# Designing a nanobody against ribosomal protein uL18

The target is bacterial large ribosomal subunit protein uL18: MSKSSDKKIRFERRRNRSRRQNRFHAERYRLVISRSLKNISAQIIDDLQGSTLVSASTLDKNLQNKLKKAASKINQSKLVGEALAAKAKVKDIEKVVFDRNGLPYHGRVKALADGARAGGLVF

The starting nanobody, numbered sequentially along its chain: QVQLVESGGGLVQAGGSLRLSCAASGFIFSTTSMHWYRQAPGKEREWVAAILGEDDSTHYADSVKGRFTISRDNAKNTVYLQMNSLKPEDTAVYYCNVYLPEDDPYWGRYWGQGTQVTVSS

Predicted complex (target, then binder):
């Protein structure tokens, strides 16, 4: 049976991997995508502070009228990307690292990225 | 080919107003996000304002909010920046900017040549 030392070793390995993944671009915040079957969202995260600076989602109430006018989930994703970028630019955030969060770069993920670039983010 | 041509800059006294124009061609204007940036001598270029392509919402840097208004006229393919209550720190070359997404044959980021705005005290 695995002892408590085996659990500590696995925990330390996970923590070390997380630290290495979080040890990137000290100059840029990280844009992270979340996607479900019906919705897409994105956040810009300060990894050093552990805080979310801005976010946008297809669930945002202030976007609902505009999202209803969008012809497709691709266009909705572009709208979310543009909204995220607008919030970021107001906070003087321009350059980010795009984190697909393991998702493939096409479809709604790509549309959100294109919207974010159109809205003024650089990555 | 994409072209952005700014105009309307000039010399104005503090408290005055100017309206900048950016004539655009070579892409579908009405659904494309358009931006104004500015660059003062010896400083990095800074973002000023945007009008977004998917919803026509407008957004502003804190330093210009309440004083500047971005708008567009789709019939003329032109984006405007109405600048009121101008301050000496608004002195800069003003640029319009567009990013064309992946499916446009002219994909990329484009800048105009800029128009000088000088605000005297």
């Amino acid at each position: 049976m695995s002892k408590s030392s085996d659990k500590k070793i696995r925990f330390e390995r996970r923590r070390n991997r997380s630290r290495r993944q979080n040890r990137f671009h000290a100059e840029r915040y990280r844009l992270v995508i979340s996607r479900s079957l019906k919705n897409i969202s994105a956040q810009i995260i300060d990894d050093l502070q552990g805080s979310t600076l801005v976010s946008a989602s297809t669930l945002d109430k202030n976007l609902q009228n505009k999202l209803k006018k969008a012809a497709s989930k691709i266009n909705q994703s572009k709208l979310v990307g543009e909204a995220l970028a607008a919030k970021a630019k107001v906070k003087d955030i321009e350059k980010v690292v795009f984190d697909r969060n393991g998702l493939p770069y096409h479809g709604r993920v790509k549309a959100l990225a294109d919207g974010a670039r159109a809205g003024g983010l650089v990555f | 080919q994409v072209q952005l041509v700014e105009s309307g800059g000039g010399l104005v006294q503090a408290g005055g107003s100017l309206r900048l124009s950016c004539a655009a061609s070579g892409f579908i204007f009405s659904t494309t996000s358009m931006h104004w940036y500015r660059q003062a001598p010896g400083k990095e270029r800074e973002w000023v304002a945007a009008i977004l392509g998917e919803d026509d919402s407008t957004h502003y840097a804190d330093s210009v909010k309440g004083r500047f208004t971005i708008s567009r006229d789709n019939a003329k393919n032109t984006v405007y920046l109405q600048m009121n209550s101008l301050k000496p720190e608004d002195t800069a070359v003003y640029y319009c900017n567009v990013y064309l997404p992946e499916d446009d044959p002219y994909w990329g980021r484009y800048w105009g040549q800029g128009t000088q705005v000088t605000v005297s005290s």

All structures and changes in binding described here are computed, and none is measured.

## CDR3 and the target's Lys110 to Ala118 helix

Can lysine stand in for the binder's Tyr99, which rests against target Arg117 and Ala118? Predicted affinity decreases sharply with Y99K, and no reliable binding pose emerges. Lysine probably suffers from lacking the flat ring and from bringing a positive charge toward Arg117.

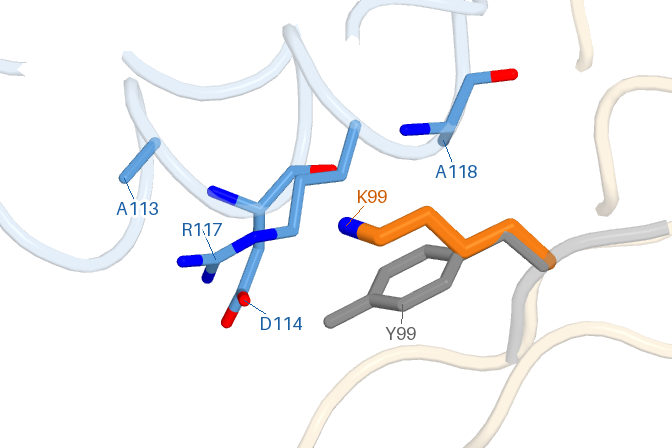
Y99K laid onto the earlier design's pose, with the old side chain gray, the new one orange, and target Ala113, Asp114, Arg117 and Ala118 blue. Dashes in these pictures mark polar contacts in a single prediction; the discussion ignores those that don't recur across predictions.

What does E102T do to a binder glutamate that touches target Lys110 and lies near the similarly charged Asp114? Predicted affinity is essentially unchanged, so the baseline stays. Thr102 makes no lasting contact, and binder Pro101 leaves Asp114. Meanwhile, binder Glu54 and Asp104 form salt bridges with target Lys78 and Lys110, respectively, and binder Trp107 hydrogen-bonds to Asp114. These gains and losses may cancel.

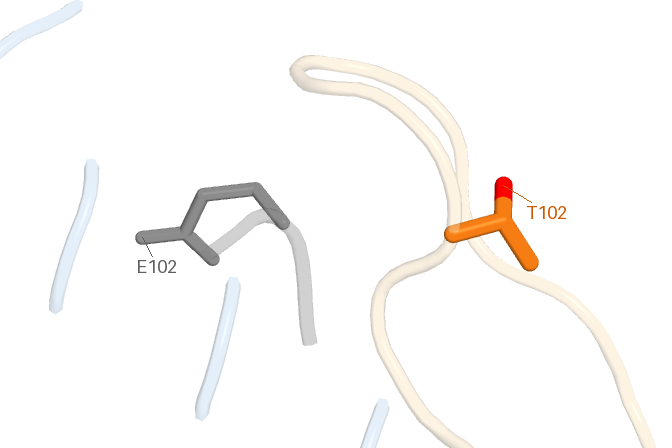
E102T, with the old binder laid onto the new pose and no target residue close enough to be drawn.

## CDR2 and CDR3 around target Glu82 and Asp114

Binder Glu54, in CDR2, lies against target Lys78, Leu79 and Glu82, and its backbone hydrogen-bonds to Glu82, leaving like charges close together. How does E54L fare? It outperforms the starting design by a wide margin in silico and becomes the baseline. Leu54 touches the same residues without the backbone hydrogen bond, and binder Glu102 gains a salt bridge to target Arg117. The likely benefit is relief from repulsion with Glu82.

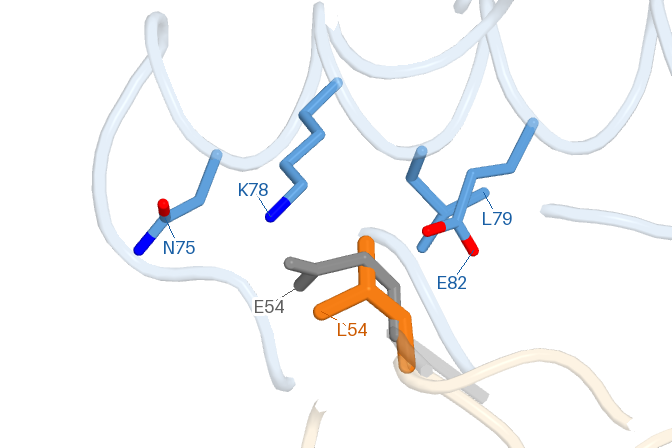
E54L beside target Asn75, Lys78, Leu79 and Glu82.

What happens when P101E replaces the CDR3 proline that sits against target Asp114? The calculation strongly disfavors this variant and finds no convincing pose. Losing proline's rigidity while adding an acid near Asp114 may unsettle the loop, at least in this baseline.

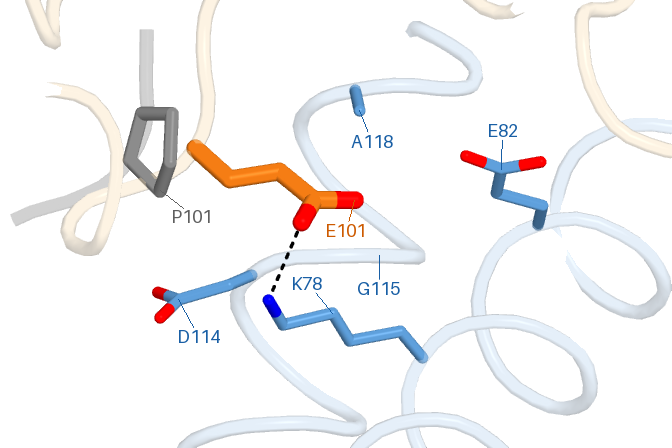
P101E with target Lys78, Glu82, Asp114, Gly115 and Ala118.

Binder Ser57, in CDR2, has no consistent contact with the target, so what follows from S57D? Predicted affinity is lower. Asp57 does form a salt bridge with target Lys66, as binder Asp103 does with target Lys110. However, binder Tyr99 loses a hydrogen bond to target Asp114 that it makes in the baseline, and binder Glu102 moves away from that aspartate. Exposed salt bridges often contribute little because water competes for the charges, and here they may not repay the rearrangement.

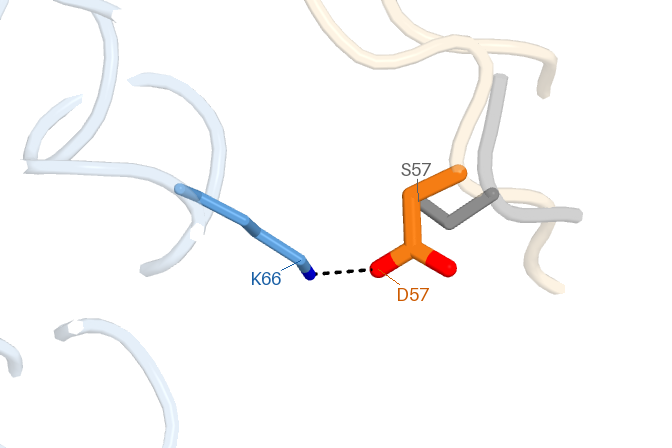
S57D next to target Lys66.

Is a hydroxyl without the ring enough at binder position 99? Y99S shortens the tyrosine that hydrogen-bonds to target Asp114 and leans on Arg117 and Ala118. The variant underperforms badly in silico. Ser99 makes only a hydrogen bond to the Arg117 backbone. Binder Arg109 abandons the backbones of target Arg117 and Leu121 for a salt bridge with target Glu94, while binder Glu102 meets target Tyr105. The ring probably both covers the helix and helps position the rest of CDR3.

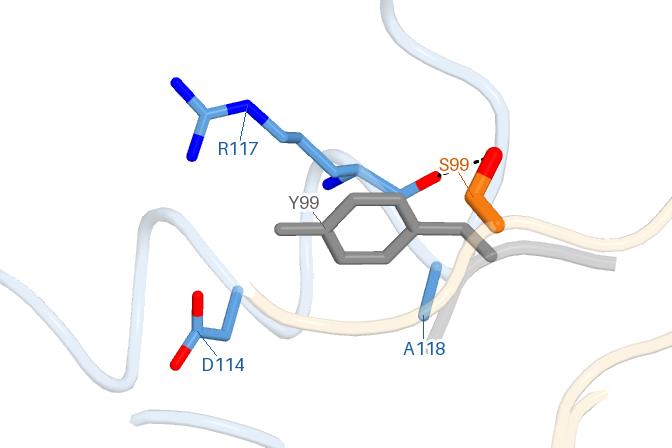
Y99S with target Asp114, Arg117 and Ala118.

How does L52V affect the spot where the binder's Leu52 presses against target Glu82? Predicted affinity falls steeply, and the complex has no dependable pose. Valine is also hydrophobic, but it is shorter and branches closer to the backbone, so it may fail to fill the same space.

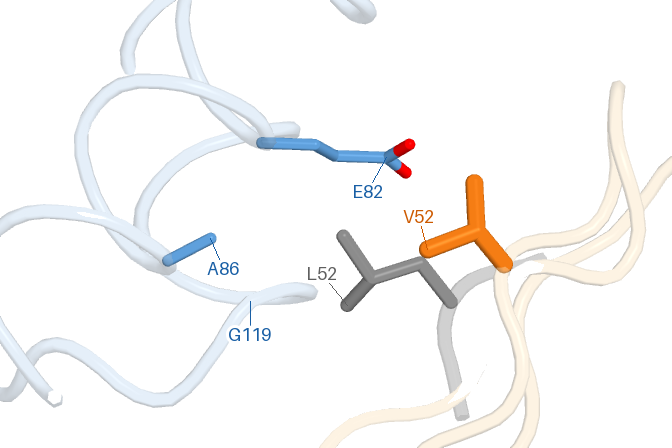
L52V with target Glu82, Ala86 and Gly119.

## CDR3 beside target Arg117 and the following loop

Binder Glu102 now touches target Lys110, sits near Asp114 and forms a salt bridge with Arg117. What is the effect of E102W? Predicted affinity is far lower, with no trustworthy pose. Threonine was tolerated here in the starting design, so tryptophan's bulk is a plausible cause, although losing the newer salt bridge could also matter.

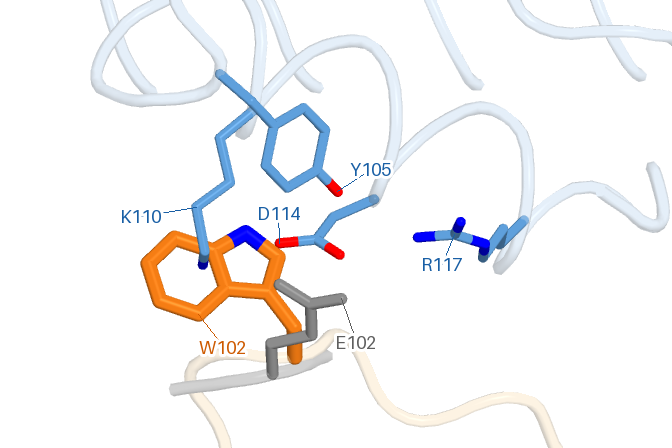
E102W laid onto the earlier design's pose, with target Tyr105, Lys110, Asp114 and Arg117.

Can an uncharged residue take over binder Pro101's contact with target Asp114, as in P101L? This mutation is heavily disfavored by the calculation, which cannot place the binder with confidence. Charge cannot be responsible this time. Leucine may loosen the loop, or be too large and greasy to sit beside the aspartate.

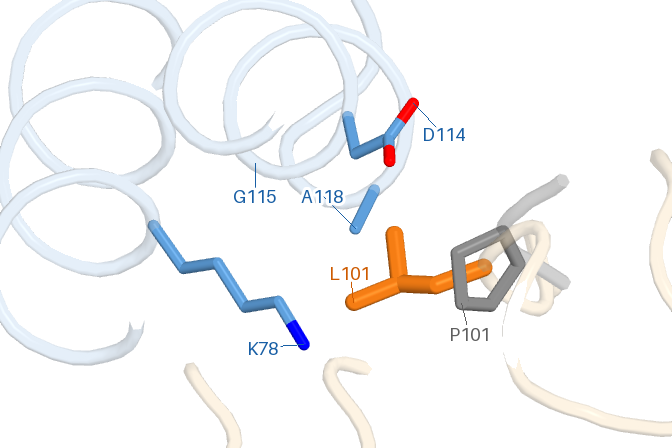
P101L with target Lys78, Asp114, Gly115 and Ala118.

The binder's Arg109 hydrogen-bonds to the backbone of target Arg117 and Leu121, where a helix gives way to a loop. What comes of R109L? Predicted affinity drops a long way, and no clear pose is found. Backbone carbonyls at the end of a helix suit a positively charged hydrogen-bond donor, and leucine's inability to play that part probably explains the loss.

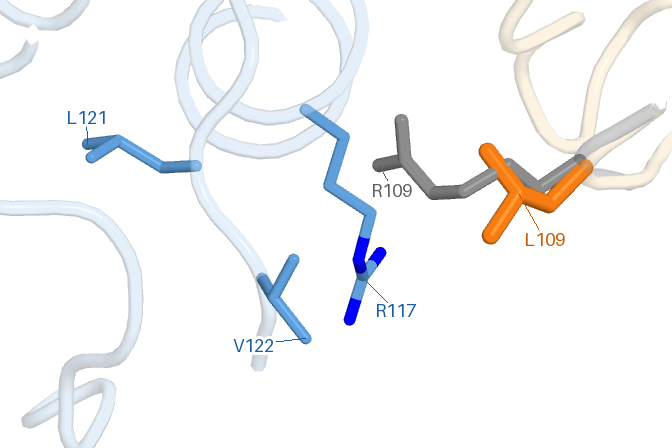
R109L laid onto the earlier design's pose, with target Arg117, Leu121 and Val122.

## CDR2 near target Lys66 and CDR3 near target Asp114

What does D55S change, given that binder Asp55 touches target Lys66 and forms a salt bridge with it? Predicted affinity increases, and this variant, which retains E54L, becomes the baseline. Ser55 still touches Lys66 without the salt bridge. The backbones of binder Gly53 and Leu54 gain hydrogen bonds to target Glu82, while binder Glu102 loses its salt bridge to target Arg117. Removing another negative charge probably lets CDR2 settle against Glu82.

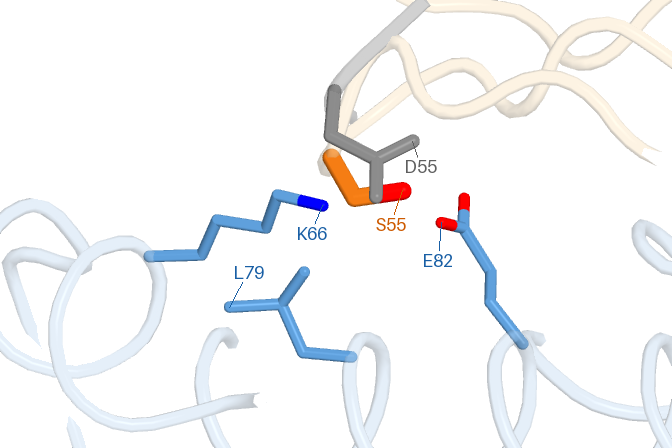
D55S with target Lys66, Leu79 and Glu82.

With Ser55 in place, how does P101E fare as a replacement for the binder proline touching target Asp114? Predicted affinity holds about level, and the baseline keeps its proline. Glu101 stays against Asp114 despite their like charges and forms a salt bridge with target Lys78, which may offset the repulsion. This mutation was strongly disfavored before D55S, so its effect seems to depend on the surrounding sequence, though the contacts do not establish why.

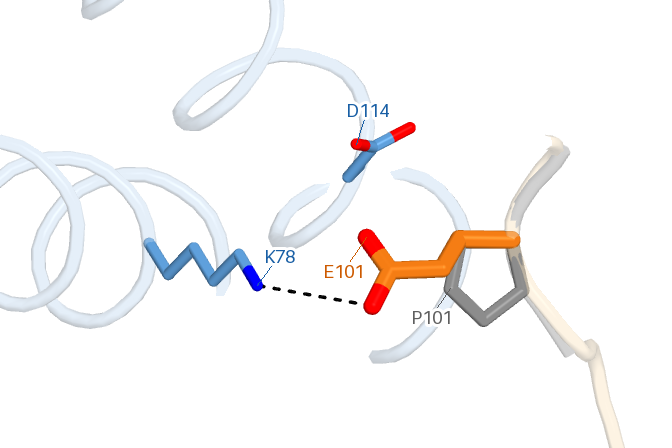
P101E with target Lys78 and Asp114.

And what does Y99K do in this baseline, where binder Tyr99 still lies against target Arg117 and Ala118? The variant greatly underperforms in silico, again without a credible pose. Together with the serine result, this suggests that the site needs the ring's broad surface.

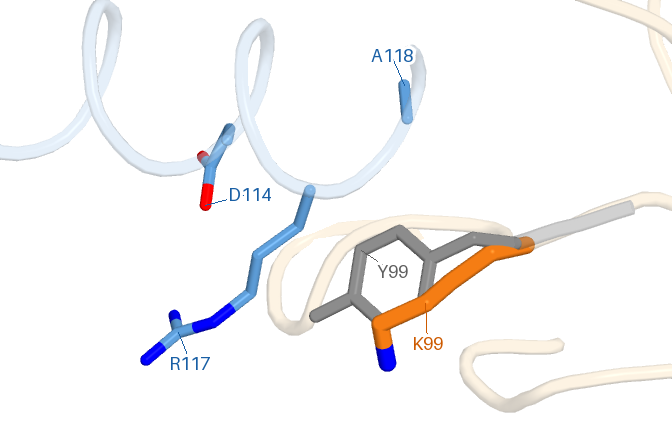
Y99K with target Asp114, Arg117 and Ala118.

## CDR1 and CDR2 along the target's Glu82 helix

Binder His59, in CDR2, rests on target Ala86. Can lysine do the same job in H59K? Predicted affinity is much lower. Lys59 still touches Ala86, so the contacts do not explain the drop. One possibility is that a flexible, charged chain suits this small nonpolar surface less well than a compact ring.

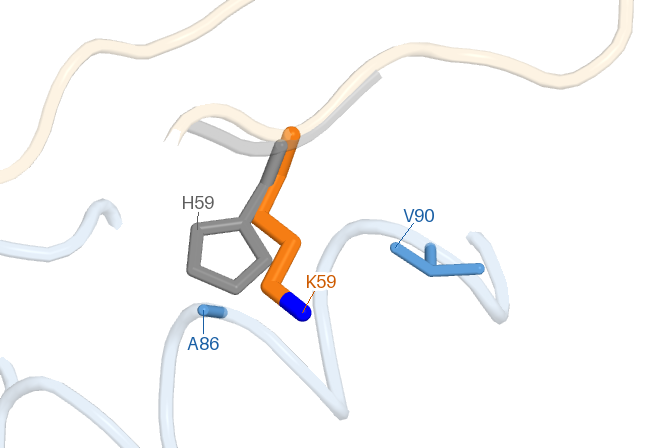
H59K with target Ala86 and Val90.

In CDR1, binder Ser33 hydrogen-bonds to target Glu82 and touches Ala118. What happens with S33F? The calculation strongly disfavors it and yields no settled pose. Phenylalanine cannot make the side-chain hydrogen bond and is probably too large for the space between these target residues.

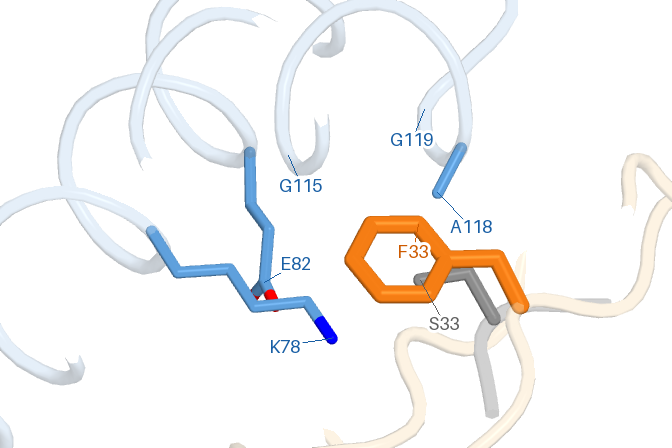
S33F with target Lys78, Glu82, Gly115, Ala118 and Gly119.

Does binder position 54 need to be hydrophobic? L54S replaces the leucine that contacts target Lys78, Leu79 and Glu82 and hydrogen-bonds to Glu82 through its backbone. Predicted affinity barely moves, and leucine stays. Ser54 gives up packing against Lys78 and Glu82, but keeps the Leu79 contact and the backbone bond, and adds a side-chain hydrogen bond to Glu82. This suggests that E54L helped mainly by removing the acid.

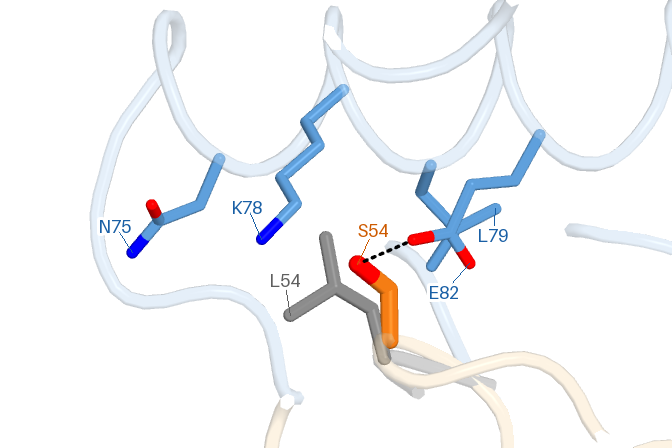
L54S with target Asn75, Lys78, Leu79 and Glu82.

## The interface as a whole

The best design carries E54L and D55S. Its predicted affinity is far higher than that of the starting nanobody, although the modelled interface is only moderately certain.

Its sequence: QVQLVESGGGLVQAGGSLRLSCAASGFIFSTTSMHWYRQAPGKEREWVAAILGLSDSTHYADSVKGRFTISRDNAKNTVYLQMNSLKPEDTAVYYCNVYLPEDDPYWGRYWGQGTQVTVSS

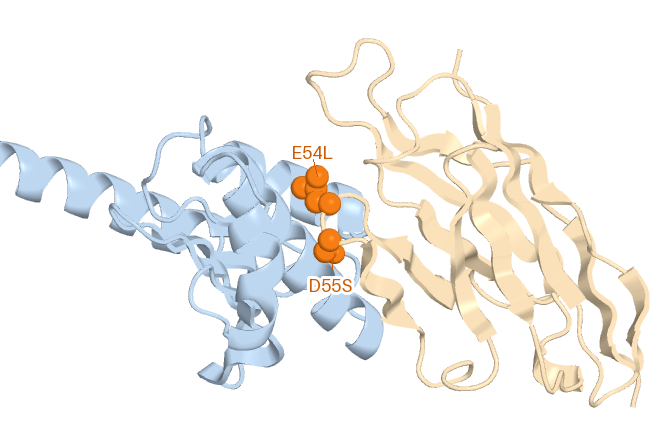
The final complex, with the target pale blue, the binder pale orange and the side chains that differ from the start shown as orange spheres.

Around target Glu82, the predictions favor an uncharged CDR2 tip whose backbone can donate hydrogen bonds. Leucine or serine serves at binder position 54, and serine suits position 55. Acids at binder positions 54, 55 and 57 are disfavored, even where they pair with target Lys66. Nearby, the calculation prefers the small, polar Ser33 to phenylalanine, Leu52 to the shorter valine, and His59 to lysine.

Around target Arg117, Ala118 and Leu121, the predictions favor the binder's aromatic Tyr99 for packing and Arg109 for hydrogen bonds to the target backbone. Proline is the safest choice at binder position 101, where leucine is disfavored and glutamate is at best neutral. Position 102 accepts threonine in the starting design, but tryptophan is one to avoid.

Binder His35 contacts target Ala118 and Gly119, framework Tyr37 hydrogen-bonds to target Lys89, and framework Trp47 lies against Lys89 and Val90. These binder residues are never varied, so their preferences remain unknown. Overall, the predictions favor keeping the close-fitting side chains and clearing negative charge from the loop facing Glu82.